# Side-chain replacements in a nanobody against an IS3 family transposase

The target was an IS3 family transposase from Bacillota, possibly a single domain of it: MEITRPNHVWGVDITYLRMGRGFMYLFTIIDWFSRKVIDYELSSTLEKGFVIDCLKRALRHGKPAIINSDQGSHFTNADYLGLLKEYGIQVSMDGKGRATDNSRTERFFRALKYECIYLNEFENPKELRKGIRRYVTFYNTDR

The starting binder was a nanobody of 113 residues: DVQLVESGGGLVQPGGSLRLSCAASESIFRGYSMAWYRQGPGEQRELVAVIMDNGSPGYADSVKGRFTISRDNAKNMVYLLMSNLRPEDTAVYYCNREGKNPWGQGTQVTVSS

Predicted structure:
Amino acid sequence: MEITRPNHVWGVDITYLRMGRGFMYLFTIIDWFSRKVIDYELSSTLEKGFVIDCLKRALRHGKPAIINSDQGSHFTNADYLGLLKEYGIQVSMDGKGRATDNSRTERFFRALKYECIYLNEFENPKELRKGIRRYVTFYNTDR
Amino acid sequence: DVQLVESGGGLVQPGGSLRLSCAASESIFRGYSMAWYRQGPGEQRELVAVIMDNGSPGYADSVKGRFTISRDNAKNMVYLLMSNLRPEDTAVYYCNREGKNPWGQGTQVTVSS
Repeated sequence: MEITRPNHVWGVDITYLRMGRGFMYLFTIIDWFSRKVIDYELSSTLEKGFVIDCLKRALRHGKPAIINSDQGSHFTNADYLGLLKEYGIQVSMDGKGRATDNSRTERFFRALKYECIYLNEFENPKELRKGIRRYVTFYNTDR
Repeated sequence: DVQLVESGGGLVQPGGSLRLSCAASESIFRGYSMAWYRQGPGEQRELVAVIMDNGSPGYADSVKGRFTISRDNAKNMVYLLMSNLRPEDTAVYYCNREGKNPWGQGTQVTVSS
């Protein structure tokens, strides 16, 4: 599939980030053409709500033709799929584990980890959220 | 040829110790964070510990101070040293890359009262 313009495909995924006291989950939405982070959300749990809420927030400002994810439980549940159907968004899931387009979220997660998370000692969710906000602003403007 | 193989589970008494091992293919392991999950009877799979590719660990509150995650990047191995085991630690333990497919079959840990 060829990606030809912004808001053609958004990639979504979840990763884990460490803190001085535990870890958090980061859900991220990335536009595959521009490689910009559209939106993100942190959660201390893998409850479905933070993914749904983040996605609803992002959809207020734009709508892709396609959202691509892996086959994790957050991306196969009825609430997630129902939201995408409501907006007329095509669902795509990784099943083959290839293509350079599938690596965009992984590249962002690695950059975030090595350029922000590993260089700082975030002790709690508030500090982590503030650090990520600064980094995403940098990533979206100065890269 | 893409594999995750957990081992080292068994039956232990409360207060005992076990060391779990996970062998992963290079394509799963190299450059990625790895984690141990567990799933108790009738429960959802929960994240127990993570280890970043640079060796930095993270732990769920329920196991902090008792469990130690480590990795050997040369051998593509992840380990979980479990100490001071409690009955509530009874579960099937899985090694995985960031919650993504594929999953291994897991290794059973049973802490008898």

The site examined combined target strands bearing I14, T15, Y16, F23 and Y25 with helical residues including E106, K113 and Y118. Target loops around R21, L46, D70 and K96 completed it. Numbering is sequential along each chain and follows no antibody scheme.

All structures and outcomes were computed rather than measured, with each change judged by how its predicted interface scored. Each candidate was made from the best design so far, the incumbent, and compared with it.

## G31D + E98M

The first candidate, G31D + E98M, scored below the starting design. It added a carboxylate to the binder's CDR1 loop and exchanged one in CDR3 for a flexible, nonpolar side chain. Neither design could be placed reliably on the target, so no contact explained the difference.

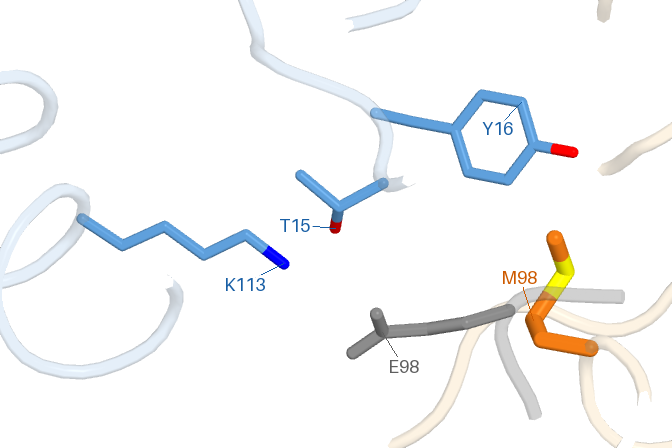
Binder replacement E98M, with the old side chain in gray, the new one in orange, and target T15, Y16 and K113 in blue. These views use one predicted model apiece and draw its polar contacts as dashes; the text goes by what most predictions agree on, which may be fewer bonds.

## Y59V + E98H

The calculation disfavored Y59V + E98H. A CDR2 tyrosine became a small branched residue, and the CDR3 acid gave way to an imidazole. The binding geometry remained uncertain.

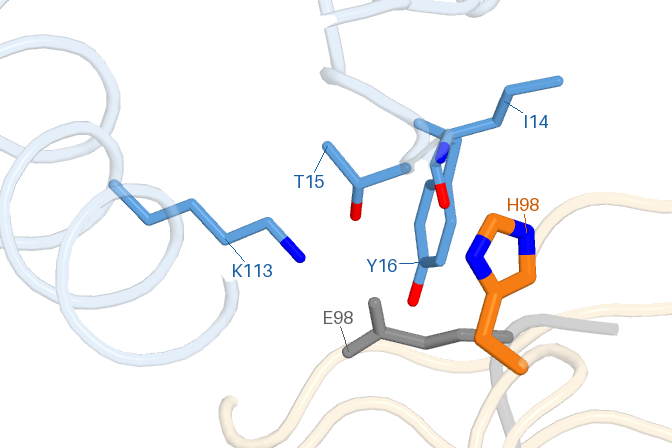
E98H with target I14, T15, Y16 and K113.

## S33K + G58S

S33K + G58S was inferior by the score. It put a long, positively charged side chain in CDR1 and a small hydroxyl group in CDR2, without yielding a dependable model of the complex.

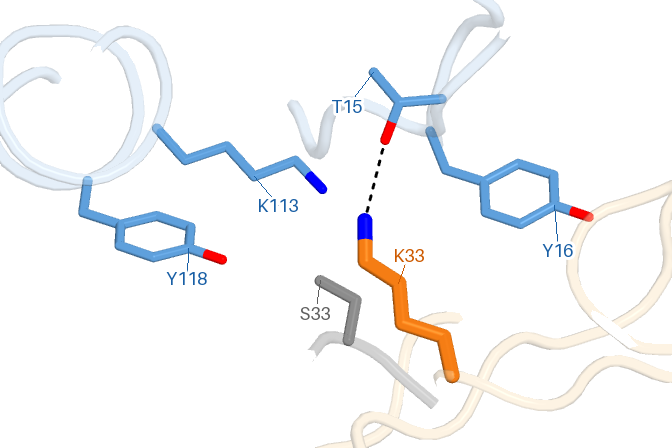
S33K with target T15, Y16, K113 and Y118.

## E98D

E98D scored below the incumbent. The replacement kept the binder's negative charge but shortened its reach by one methylene. Side-chain length may therefore have mattered, although there were no trustworthy contacts to confirm it.

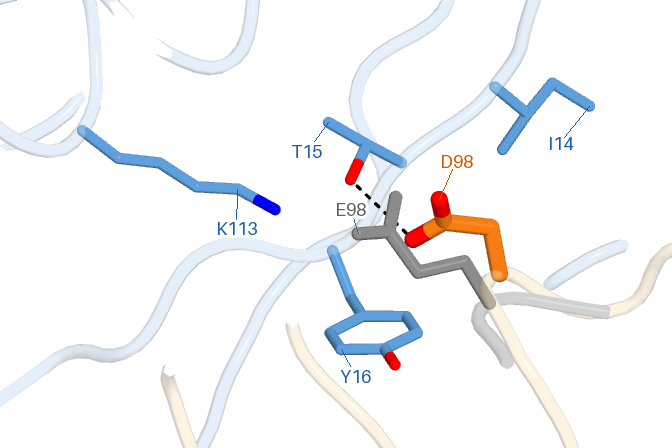
E98D beside target I14, T15, Y16 and K113.

## D53S + S56R

The pair D53S + S56R was disfavored. Removing an acid and adding an arginine made CDR2 more positive, but the nanobody's placement stayed unresolved.

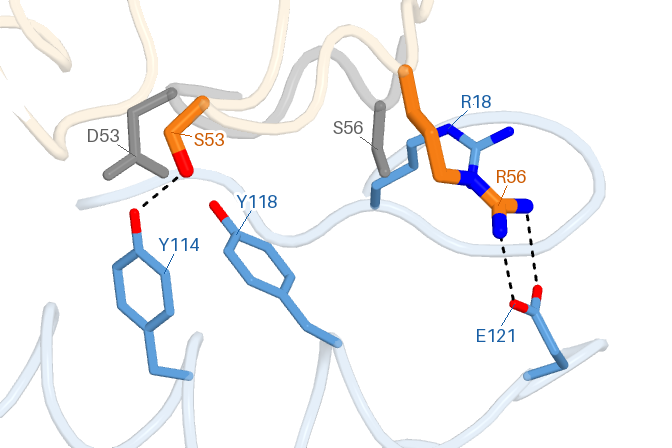
D53S and S56R with target R18, Y114, Y118 and E121.

## G58S

On its own, G58S scored below the incumbent. Serine allows fewer backbone conformations than glycine, but the model was too uncertain to show whether this affected CDR2.

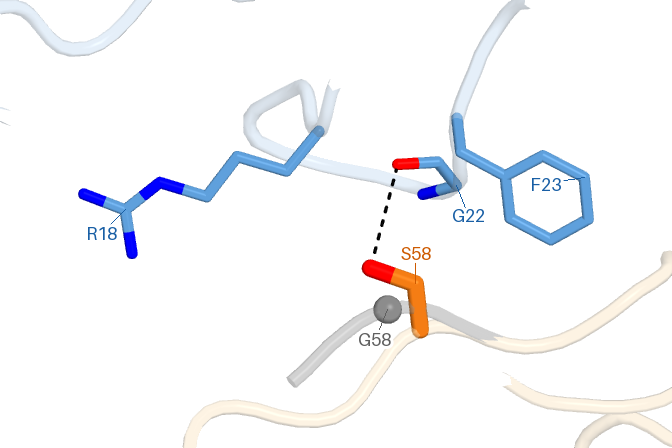
G58S beside target R18, G22 and F23.

## S33H + N54M

By the score, S33H + N54M was inferior. It brought an imidazole into CDR1 and replaced a polar CDR2 amide with a thioether. No well-defined interface emerged.

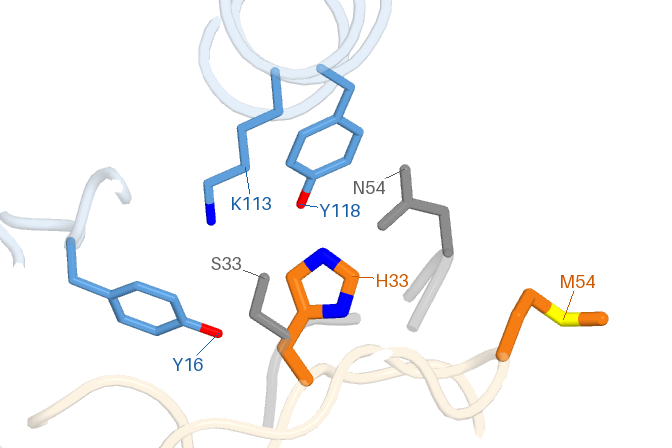
S33H and N54M with target Y16, K113 and Y118.

## Y59R + K100H

Y59R + K100H scored about level with the incumbent, which was retained. CDR2 gained a positive charge while CDR3 largely lost one. With the geometry still in doubt, two neutral changes could not be told from two that cancelled.

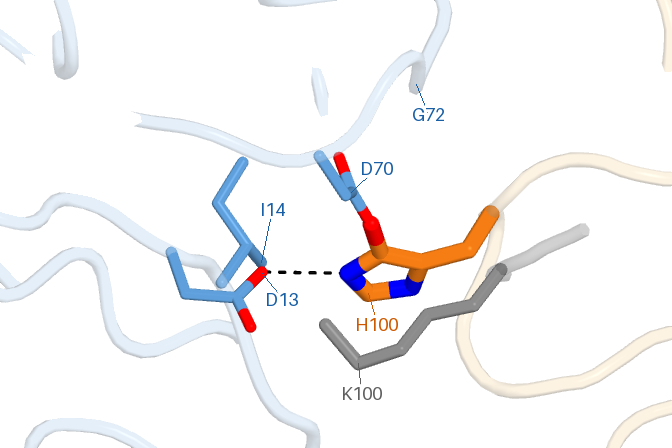
K100H with target D13, I14, D70 and G72.

## Y32D + G58I

The calculation disfavored Y32D + G58I. An aromatic ring in CDR1 became a short acid, and a CDR2 glycine became bulky and hydrophobic. Again no reliable contacts were available to explain the result.

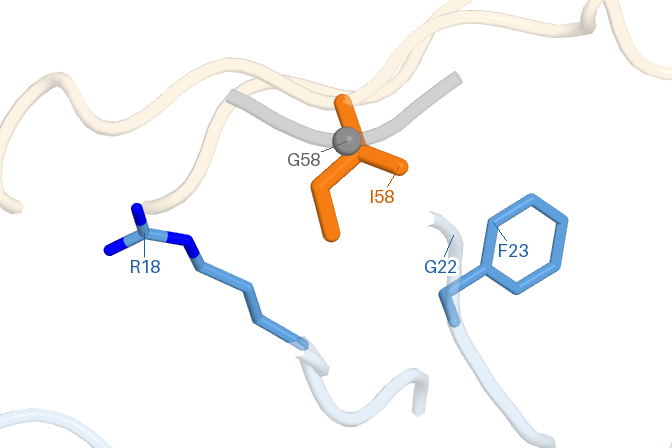
G58I beside target R18, G22 and F23.

## S33L

S33L scored below the starting design, still the incumbent. Leucine offered nonpolar bulk in place of a hydrogen-bonding hydroxyl in CDR1, and the binder's orientation remained undetermined.

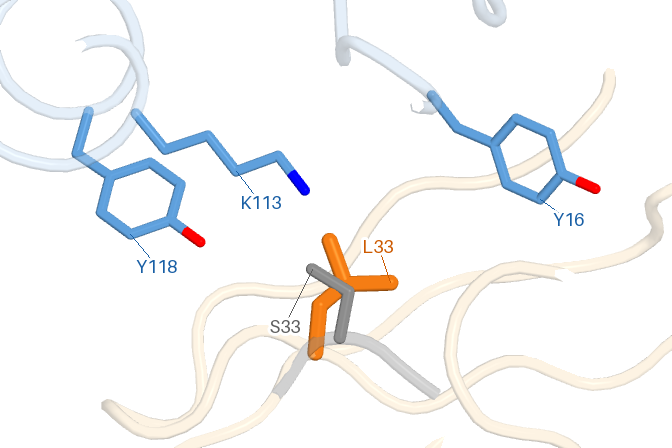
S33L with target Y16, K113 and Y118.

## S33E + N101W

S33E + N101W scored above the starting design and became the incumbent. The nanobody now took up a defined position. In CDR1, E33 formed hydrogen bonds with target Y16 and Y118, lay against the Y16 ring, and made a salt bridge with target K113. In CDR3, W101 rested on target loop residues D70, Q71, G72, K96 and G97, with a backbone hydrogen bond to D70.

A carboxylate suits a cluster of tyrosine hydroxyls and a lysine, which may be why candidates with lysine, histidine or leucine at binder position 33 had not helped. The indole, for its part, supplied a broad surface for the loops. Because the replacements came together, neither could be given sole credit.

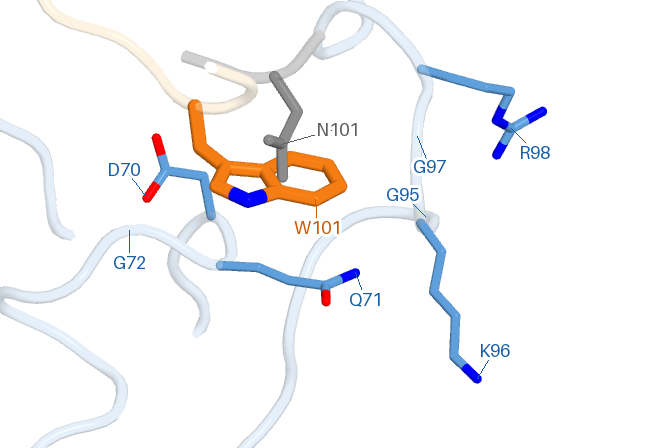
N101W among target D70, Q71, G72, K96 and G97.

## D53Y

D53Y was inferior to the new incumbent by the score. Neither aspartate nor tyrosine at this CDR2 position engaged the target consistently, so direct contacts did not account for the decline.

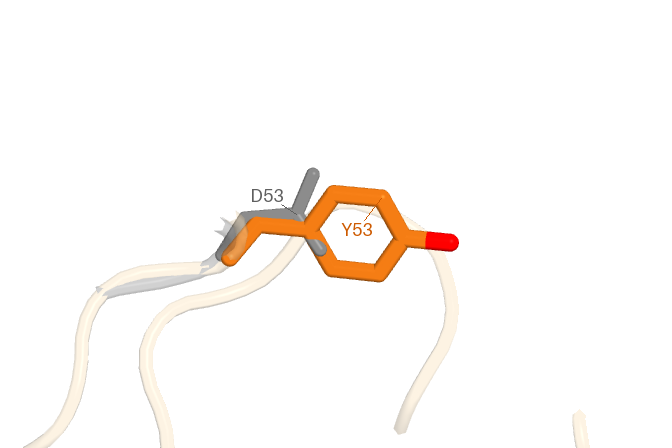
D53Y, with no target residue near enough to be drawn.

## G99F

The calculation favored G99F, and it was carried forward. The CDR3 glycine had only grazed target Y16, whereas phenylalanine settled against target I14 and L46. Covering these aliphatic side chains with a nonpolar ring was a plausible source of the gain. Elsewhere, binder G31 acquired a backbone hydrogen bond to target R110, and binder P102 met target K96.

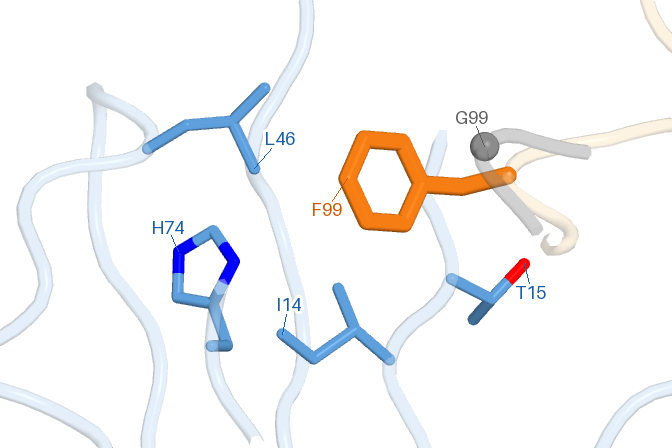
G99F with target I14, T15, L46 and H74.

## Y32F + E33V

Y32F + E33V scored far below the incumbent, and the complex lost its defined geometry. Binder Y32 had made only glancing contact with target E106 and R110. Binder E33 had held hydrogen bonds to target Y16 and Y118, leaned on Y16 and, in this incumbent, paired with target R18.

Valine could supply neither those hydrogen bonds nor the charge. Loss of the carboxylate was thus the likelier cause, although the missing tyrosine hydroxyl was not tested separately.

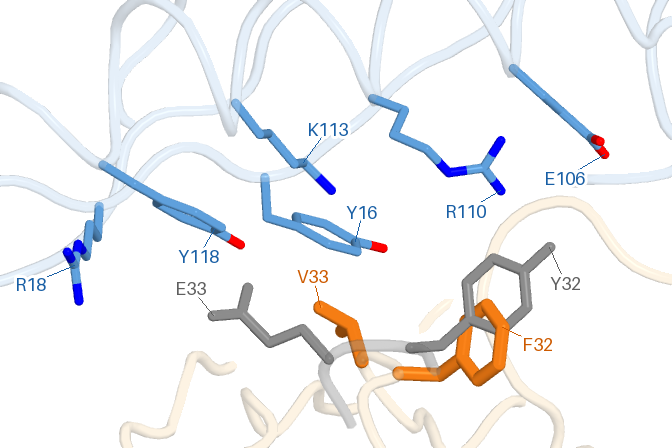
Y32F and E33V with target Y16, R18, E106, R110, K113 and Y118.

## G58S + K100R

G58S + K100R was superior by the score and became the incumbent. In CDR2, glycine had brushed target R18 and F23, while serine sat against the F23 ring. In CDR3, arginine kept the lysine's salt bridge to target D13 and also lay along target E106 and paired with it, as a broad guanidinium group can.

Binder D61 and E98 gained contact with target R21 and Y16, respectively. Binder E33 and A35 lost their packing against Y16, and binder P57 lost a backbone hydrogen bond to target R18. G58S alone had been disfavored in the starting design, so either arginine drove the gain or serine behaved differently in an established interface.

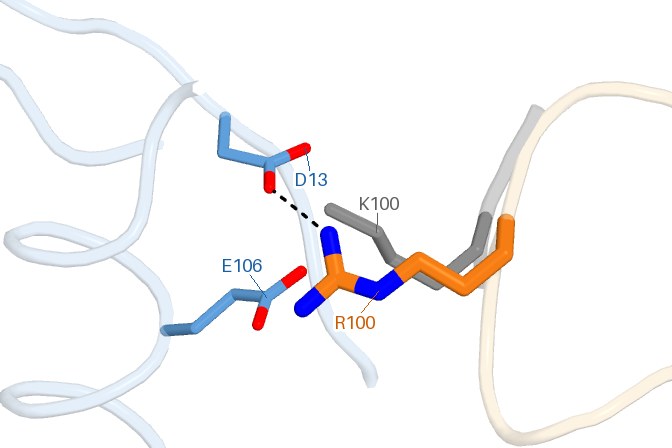
K100R with target D13 and E106.

## R100Y

R100Y scored above the incumbent and was kept. This CDR3 position gave up its salt bridges to target D13 and E106. Tyrosine instead lay against target G97 and A99 and formed a hydrogen bond to the G97 backbone. Small residues leave the main chain accessible, which probably suited a flat ring with a polar tip.

Binder A35 and Y37 also came against target Y16, and binder Q44 gained a hydrogen bond to the backbone of target E47. Part of the benefit may therefore have come from better seating of the whole nanobody.

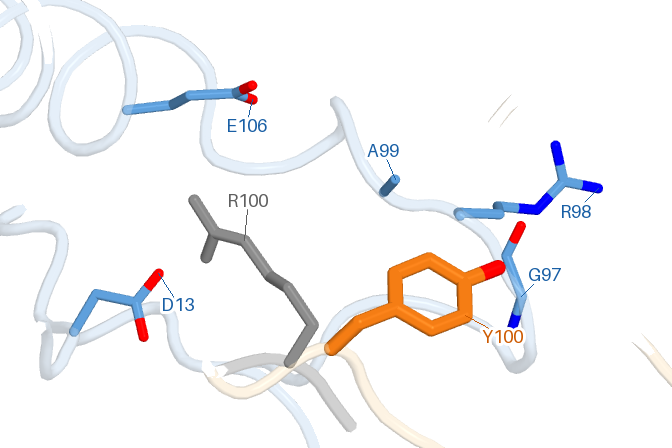
R100Y with target D13, G97, R98, A99 and E106.

## S33E + G58S + G99F + K100Y + N101W

The last candidate was the best overall. With these five replacements it scored far above the starting design, and its interface was predicted with confidence.

Its sequence was: DVQLVESGGGLVQPGGSLRLSCAASESIFRGYEMAWYRQGPGEQRELVAVIMDNGSPSYADSVKGRFTISRDNAKNMVYLLMSNLRPEDTAVYYCNREFYWPWGQGTQVTVSS

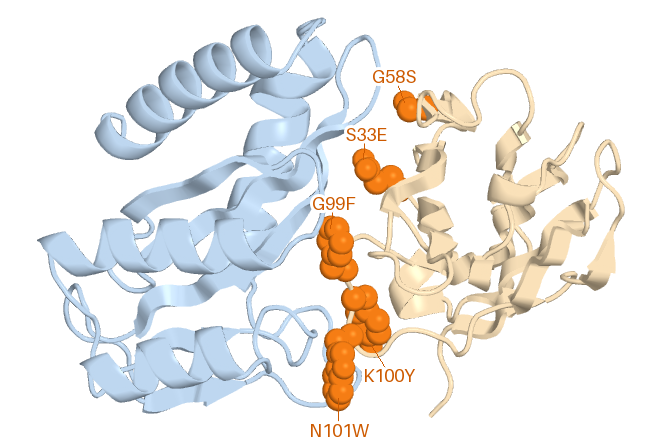
The whole final complex, with the target pale blue, the binder pale orange, and side chains that differ from the start as orange spheres.

## What the predictions favored

The predictions favored an acidic pair beside an aromatic CDR3. Binder E33 and E98 both formed salt bridges with target K113, the first also hydrogen-bonding to target Y16 and Y118 and the second to target T15. Binder F99 covered target I14, T15, Y25 and L46. Positions 100 and 101 were best served by rings capable of hydrogen bonding, with tyrosine reaching the backbone of target G97 and tryptophan that of target Q71.

Unchanged residues carried much of the remaining modelled interface. Binder A35, Y37, L47 and V50 gathered around target Y16, and the last two joined the new S58 against target F23. Binder D61 and R97 paired with target R21 and E106, respectively.

The calculation disfavored every candidate that replaced binder E98, even with aspartate, or put lysine, histidine, leucine or valine at position 33. The same held for changes to binder Y32 or D53, although many of these candidates carried a second replacement. Salt bridges were not always worth preserving: the predictions favored glutamate at positions 33 and 98, but tyrosine over a doubly paired arginine at position 100.